Mutating a nanobody against a bacterial SUF system Fe-S cluster assembly protein

The starting design is a 117-residue nanobody (VHH) with no reliably predicted way of sitting on its target, a bacterial SUF system Fe-S cluster assembly protein. All structures and binding effects described here are computed, and none has been measured.

The target, possibly one domain of the full protein: MTDDIVAALKTVYDPEIPADIYELGLIYRVEIDDDRQVTIDMTLTAPGCPVAGEMPGWVENAVSAVPGVQGVKVNMVFDPPWDQSRMSDEARVALDMW

The starting nanobody: QVQLVESGGGLVQAGDSLRLSCAASGRTSDLLMMGWFRQAPGKERERVASIMLRRDTPDYADSVKGRFTISRDNAKRTLYLQMNTLKPEDTAVYYCAALERNFETYWGQGTQVTVSS

The two are predicted to dock like this:
């Protein structure tokens, strides 16, 4: 189940950086309880982003489609603040050229 | 793998327009961005324009902003660069590029654009 949830998160993309939210390091925590309820703590690359209110819904929809998931709660967290050091080295080098 | 083929380069005079095309083939479903880069003799390759494929959001280098327009036709898998008000400083080999979700960049072979005064 965890691998399927990670795959679902990788279908969700940041509105400003051309990478999925998992690759960007925007997912701080994924918990699955015994009732197959999934809790996701996530952040944003920019807290003032106009689409910030929409992204939790995108994550909820993607994870809810995973077989066996009985519910999804998405928490927006801003501590610690996100920065580019949370991206993989490969992603940072490639995106810097673009 | 993704294959990129540029066309539309040529010799023109300052003030003229050209439209470059880039045909993409192969496995294009995993592409994050496409764009145009250029390299003039003795200089490093530089980004000219790019577009995020999921959001259709263009971005331009300052030196071409207002003069160049990037666009695409999803049905034809073709990326375009409309270059207006060309200057001798725009003389370069222009490369189509595509960024895949594994962060690998694919390059075309390039098309020469020469702008004479």

Numbering is sequential along each chain and follows no antibody scheme. Each round mutates the best nanobody so far, the incumbent, and is judged against it.

1. With M34->Y + M52->Y, predicted affinity rises, and this variant becomes the incumbent. The nanobody now has a defined placement. Its Y52, in CDR2, hydrogen-bonds to the backbone of target D14 and lies against target loop residues E16, I17 and P18, while Y34 in CDR1 only grazes target W98. Tyrosine can cover a loop with its ring and reach exposed backbone with its hydroxyl, so Y52 looks like the larger contributor, though the mutations are not tested separately.

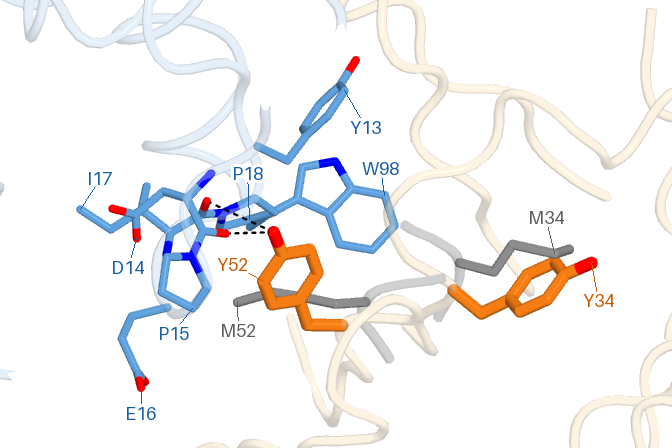
M52->Y and M34->Y, with old side chains in gray, new ones in orange, and target residues Y13 to P18 and W98 in blue. The close-ups each come from a single predicted structure, whose polar contacts are dashed; the text follows the consensus of the predictions, so the two can differ.

2. A97->F + F103->Y, both in CDR3, is computed to be strongly unfavorable. In the incumbent, A97 rests against target W98, and F103 against target A19, E23, E90, A91 and A94. The variant cannot be placed reliably. A phenyl ring may not fit where a methyl group meets the tryptophan, but either mutation could be responsible.

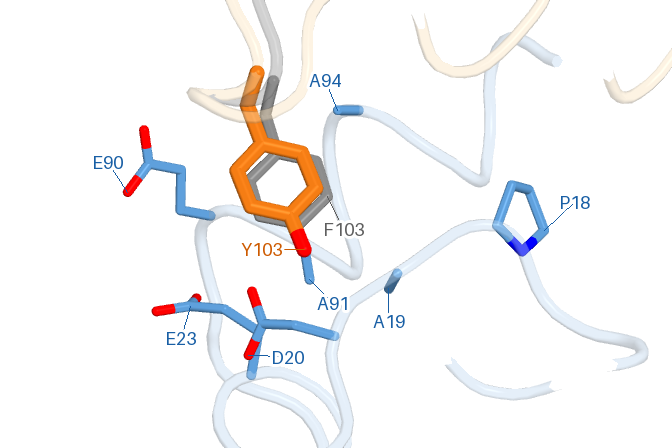
F103->Y overlaid on the incumbent's pose, near target A19, D20, E23, E90, A91 and A94.

3. After L32->M + Y52->K, predicted affinity falls sharply. Binder L32 in CDR1 ordinarily touches target Y13 and P18, so both mutations affect the grip on one loop, and no clear binding mode remains. A flexible, charged lysine is probably a poor substitute for a flat ring, even with acidic target residues nearby.

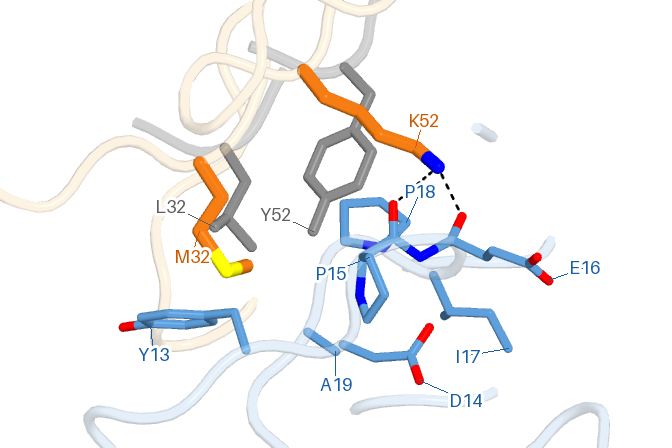
Y52->K and L32->M beside target residues Y13 to A19.

4. For M33->I + Y52->N, predicted affinity is lower. The incumbent's M33, in CDR1, spans target P18 and W98, whereas the variant's placement is uncertain. Branched isoleucine may lack that reach, and asparagine, though able to hydrogen-bond, offers the target loop much less surface than tyrosine.

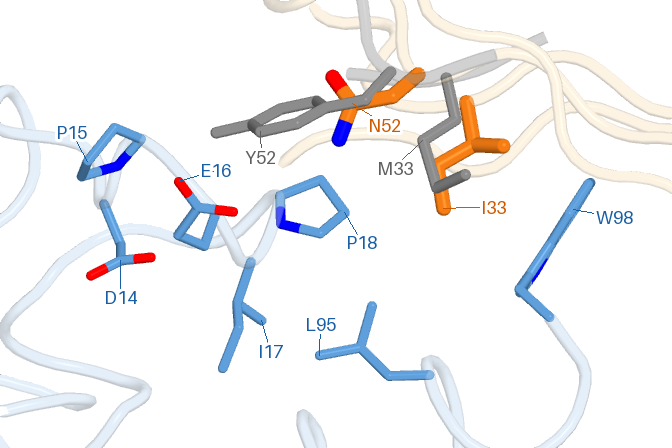
Y52->N and M33->I with target D14 to P18, L95 and W98.

5. Y52->I + L99->V gives much lower predicted affinity. Isoleucine has neither the ring nor the hydroxyl that binder Y52 uses around target D14, and valine shortens a CDR3 side chain that leans on target W98. Both contacts plausibly suffer, although there is no dependable model of this complex to check.

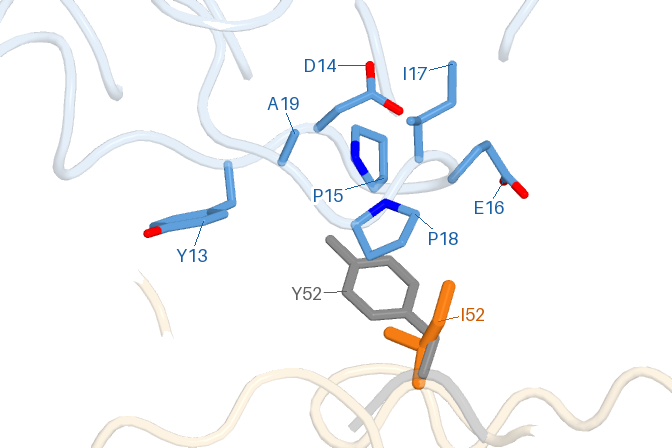
Y52->I superimposed on the incumbent's pose, alongside target Y13 to A19.

6. With G35->W + R54->K, predicted affinity falls steeply. Beforehand, binder G35 just brushes target W98 and binder R54 lies against target Y13; afterwards, the nanobody has no settled position. Putting the largest side chain where there was none could crowd target W98, and seems more disruptive than exchanging two basic residues.

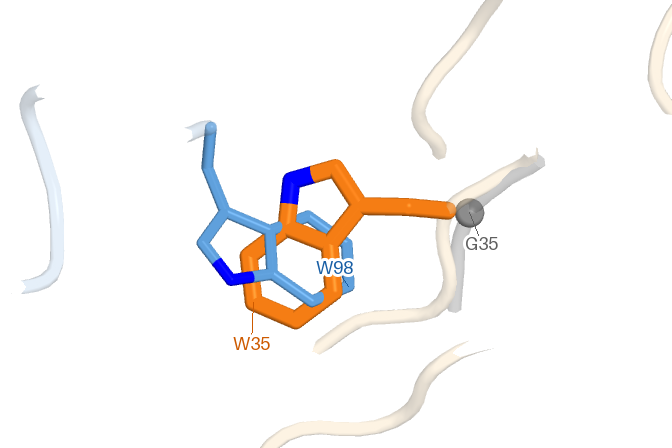
G35->W laid onto the incumbent's pose, next to target W98.

7. Y34->F + F103->I is computed to be very unfavorable. Binder Y34 has little target contact to lose, while F103 fits between target A19 and the helical residues E23, E90, A91 and A94. Isoleucine may be unable to cover that broad patch, though the variant is too uncertainly placed to show it.

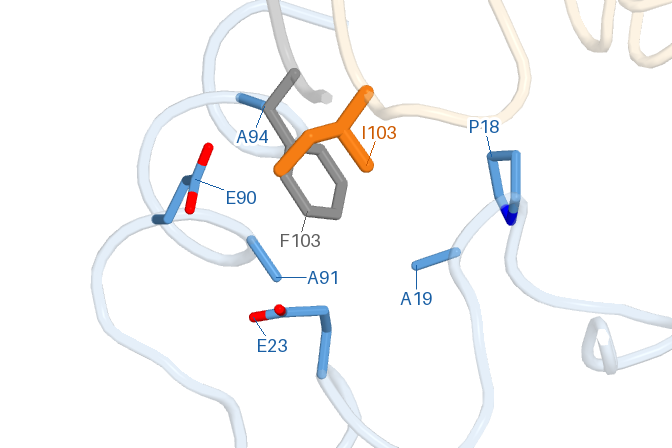
F103->I among target P18, A19, E23, E90, A91 and A94.

8. Y52->F + R55->L lowers predicted affinity. These CDR2 mutations remove the hydroxyl available to the backbone of target D14 and an arginine that touches target P15 and forms a salt bridge with target E16. No convincing arrangement emerges, perhaps because those polar links help orient this incumbent.

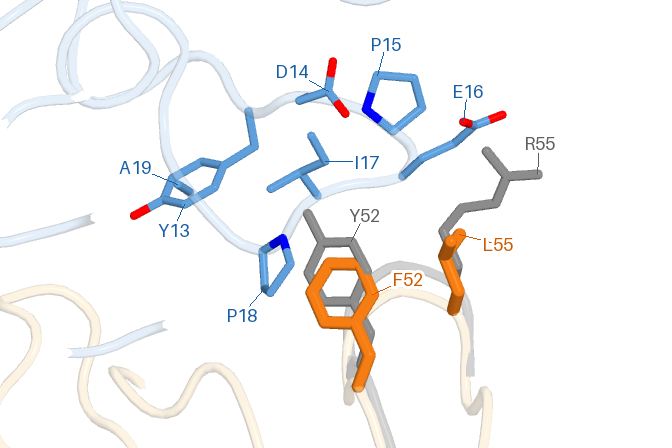
Y52->F and R55->L along target residues Y13 to A19.

9. For G35->M + F103->R, predicted affinity is far lower. Arginine might seem suited to target E23 and E90, but binder F103 also touches target alanines, and the variant finds no clear fit. Lost aromatic packing could explain this, as could crowding from methionine near target W98.

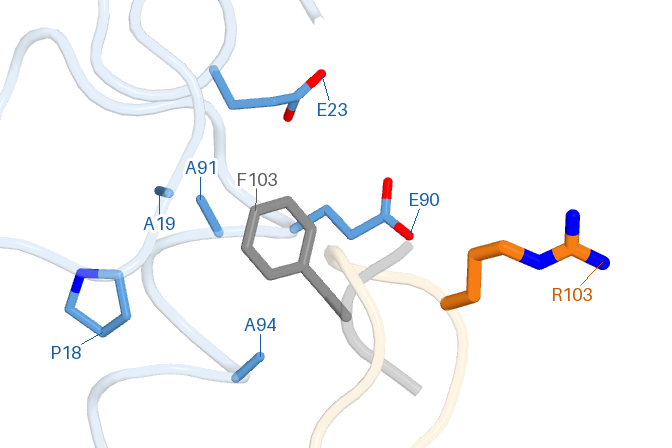
F103->R overlaid on the incumbent's pose, near target A19, E23, E90, A91 and A94.

10. With M33->A + Y52->F, predicted affinity falls. Alanine removes most of the binder side chain that bridges target P18 and W98, and phenylalanine cannot offer a hydroxyl to target D14. The binding geometry becomes uncertain, and either loss may contribute.

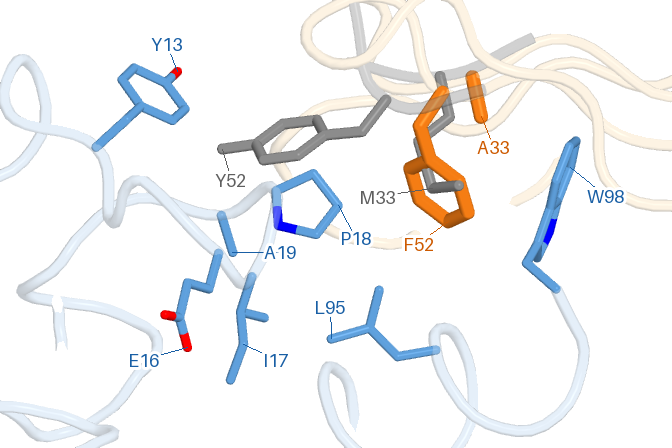
Y52->F and M33->A with target Y13, E16 to A19, L95 and W98.

11. With R54->L + F103->Y, predicted affinity rises sharply, and both mutations carry forward. Binder L54 lies against target Y13 as the arginine did. Binder Y103 keeps target A19, E23, E90 and A91, gives up A94, and adds hydrogen bonds to the backbone and side chain of target D20. Those bonds are the likeliest explanation, although the leucine may help too. The result also points to A97->F as the probable problem in round 2.

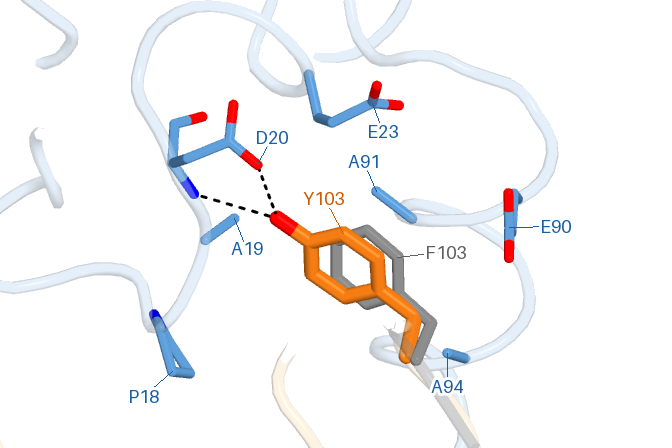
F103->Y with target P18, A19, D20, E23, E90, A91 and A94.

12. Y34->M + Y52->F is computed to be strongly unfavorable. In the new incumbent, Y52 hydrogen-bonds to the backbone of target D14 and I17. F52 still covers target E16 to P18 but loses those bonds and the contact with P15, and binder R55 leaves target V51. Since position 34 only skims target W98 either way, the missing hydroxyl at 52 is the likely cause.

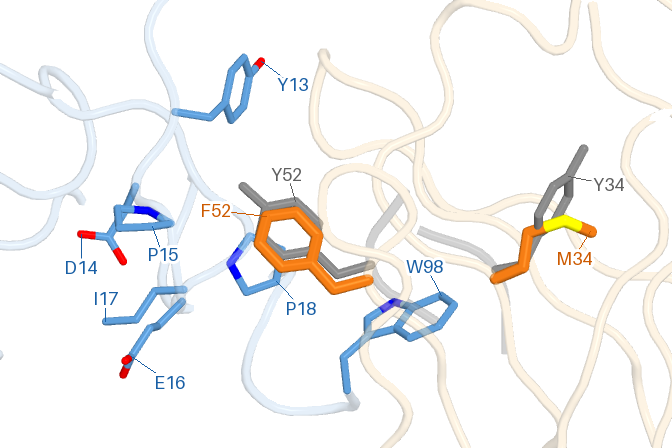
Y52->F and Y34->M beside target Y13 to P18 and W98.

13. After R55->Y + T105->S, predicted affinity is lower. Binder Y55 keeps target P15, trades target V51 for D14, and hydrogen-bonds to the backbone of target Y13. In CDR3, S105 retains threonine's hydrogen bond to target W98 but not its packing against M97 and W98. Elsewhere, binder Y103 gains target A94 and binder Y52 loses its bond to target I17. The new contacts apparently do not repay the lost ones.

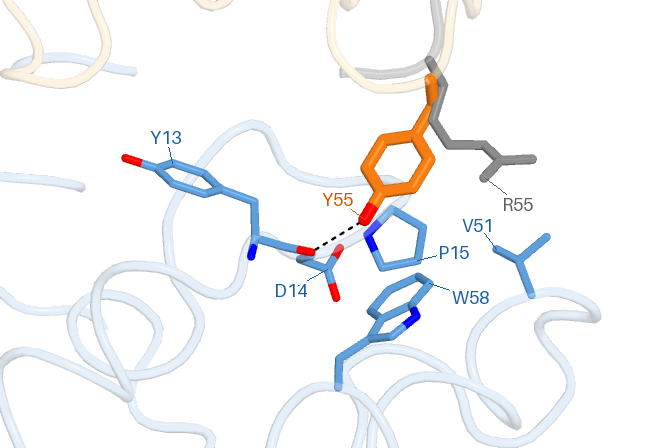
R55->Y near target Y13, D14, P15, V51 and W58.

14. Y52->W + T105->M makes predicted affinity fall a long way. Each mutation replaces a hydrogen-bonding hydroxyl residue with something larger, one facing target D14 to P18 and the other target M97 and W98. The complex is no longer well defined, suggesting that bulk cannot stand in for the original fit at one or both sites.

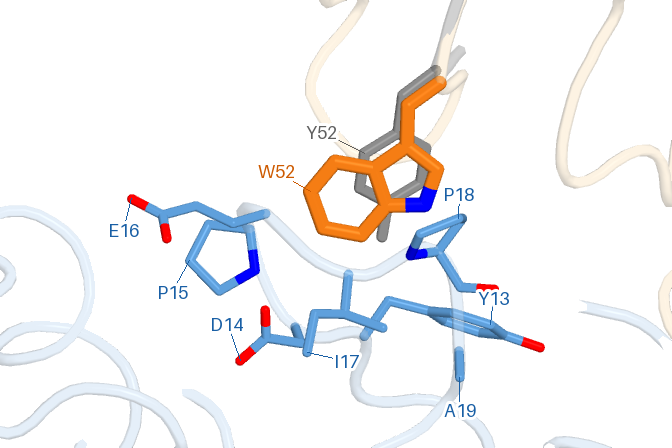
Y52->W superimposed on the incumbent's pose, beside target Y13 to A19.

15. With L32->V + N102->D, predicted affinity is essentially unchanged, so the incumbent stays. Binder V32 still reaches target Y13, and position 102 remains at the fringe of target E90. The backbone of binder R101 gains a hydrogen bond to target Y13 and binder Y103 picks up target A94, while binder R55 loses target V51. These shifts may cancel or simply matter little.

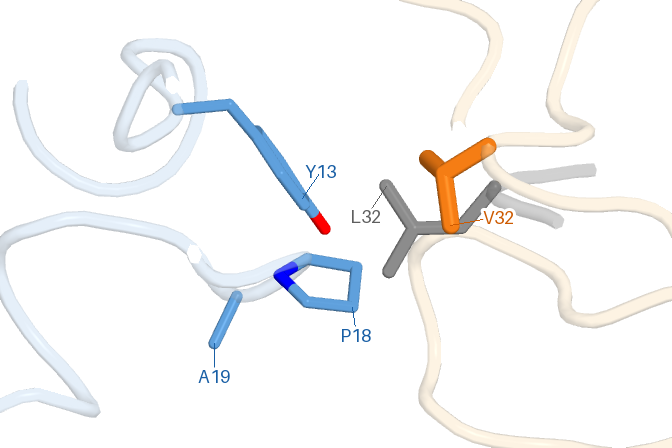
L32->V with target Y13, P18 and A19.

16. For L99->R + T105->S, predicted affinity is much lower. Binder R99 stays against target W98 and adds a hydrogen bond to the backbone of target P18, but S105 loses its hydrogen bond and nearly all its packing. Binder F37 also parts from target M97, Y52 loses its bond to target I17, and Y103 exchanges target A91 for A94. Despite another new bond, from the binder's R101 backbone to target Y13, looser packing around target M97 and W98 seems to dominate.

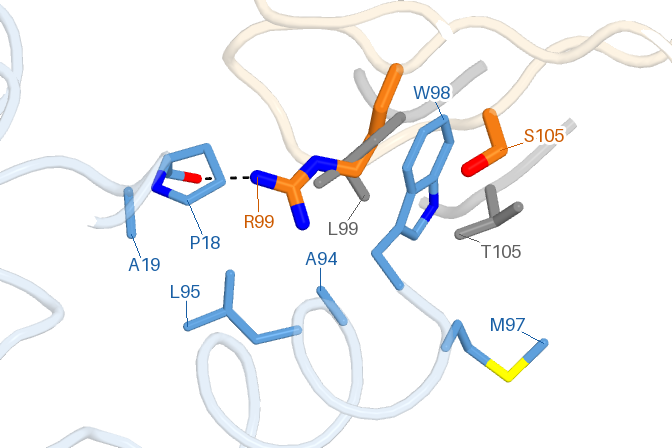
L99->R and T105->S near target P18, A19, A94, L95, M97 and W98.

17. E100->D + R101->K is computed to be favorable, and the variant becomes the incumbent. Both CDR3 mutations preserve charge while trimming the side chain. Position 100 has no consistent target contact before or after, and K101 lies against target Y13 as R101 did. The contacts do not explain this gain.

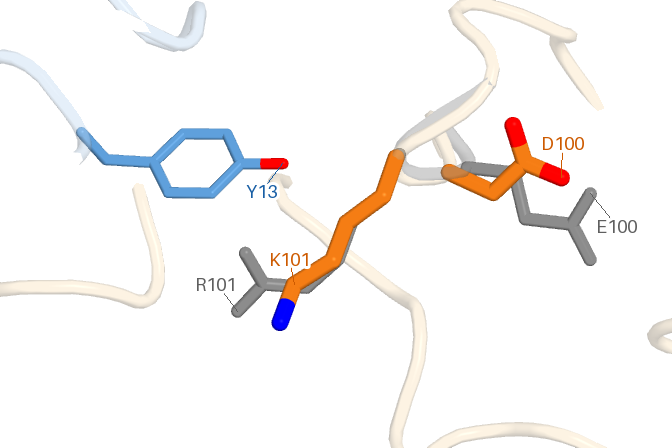
R101->K and E100->D with target Y13.

18. L54->I + T105->I gives far lower predicted affinity. Binder I54 no longer holds contact with target Y13, while I105 keeps the packing against target M97 and W98 but loses the hydrogen bond to W98. Altered branching at 54, the missing hydroxyl at 105, or both could account for the drop.

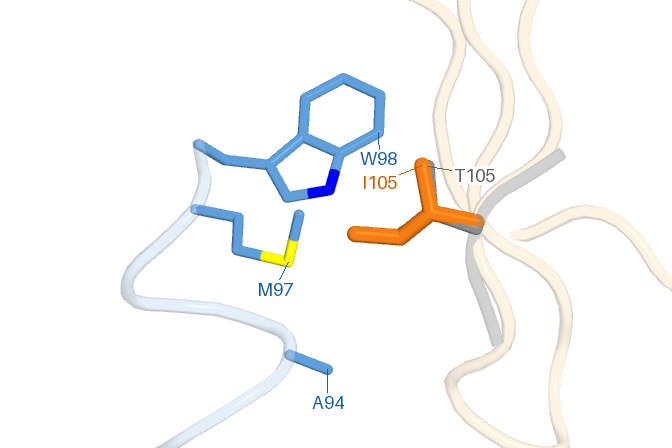
T105->I beside target A94, M97 and W98.

The best design is the incumbent from round 17, carrying M34->Y + M52->Y + R54->L + E100->D + R101->K + F103->Y. Its predicted affinity is much higher than the starting design's, and its interface is modelled with moderate confidence.

Its sequence: QVQLVESGGGLVQAGDSLRLSCAASGRTSDLLMYGWFRQAPGKERERVASIYLLRDTPDYADSVKGRFTISRDNAKRTLYLQMNTLKPEDTAVYYCAALDKNYETYWGQGTQVTVSS

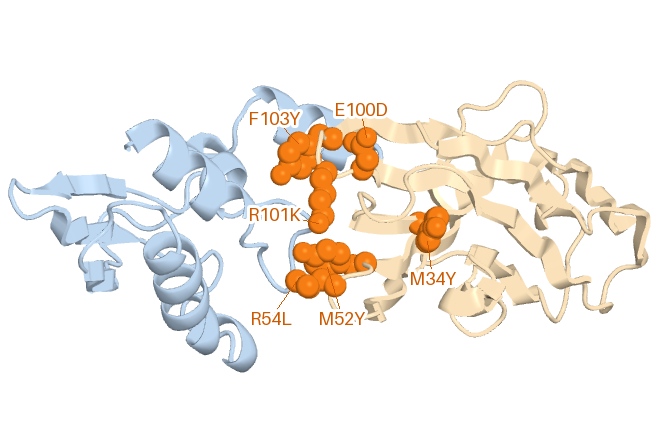
The whole final complex, with the target in pale blue, the binder in pale orange, and side chains that differ from the start as orange spheres.

The predictions favor a binder that engages three parts of this target, though mutations always come in pairs here, so preferences at single positions are inferences. On the target loop from Y13 to P18, they favor tyrosine at binder position 52, with a ring for packing and a hydroxyl for the backbone. Every variant replacing it, whether with K, N, I, F or W, has lower predicted affinity. Binder L32, L54 and K101 surround target Y13, with valine apparently tolerated at 32, and binder R55 covers target P15 and V51.

In the patch formed by target A19, D20, E23, E90 and A91, the predictions favor tyrosine at binder position 103, which keeps aromatic packing while hydrogen-bonding to D20. Variants with isoleucine or arginine there fare poorly, despite the nearby acids that might attract the latter.

Around target W98, the predictions favor a close, largely nonpolar enclosure from binder M33, A97 and L99, supported by F37, R47 and S50. Threonine suits position 105 because it supplies both packing and a hydrogen bond. They argue against adding bulk at binder positions 35 and 97, shortening 33 or 99, removing the hydroxyl at 52 or 105, and pursuing new hydrogen bonds at the expense of packing around target M97 and W98.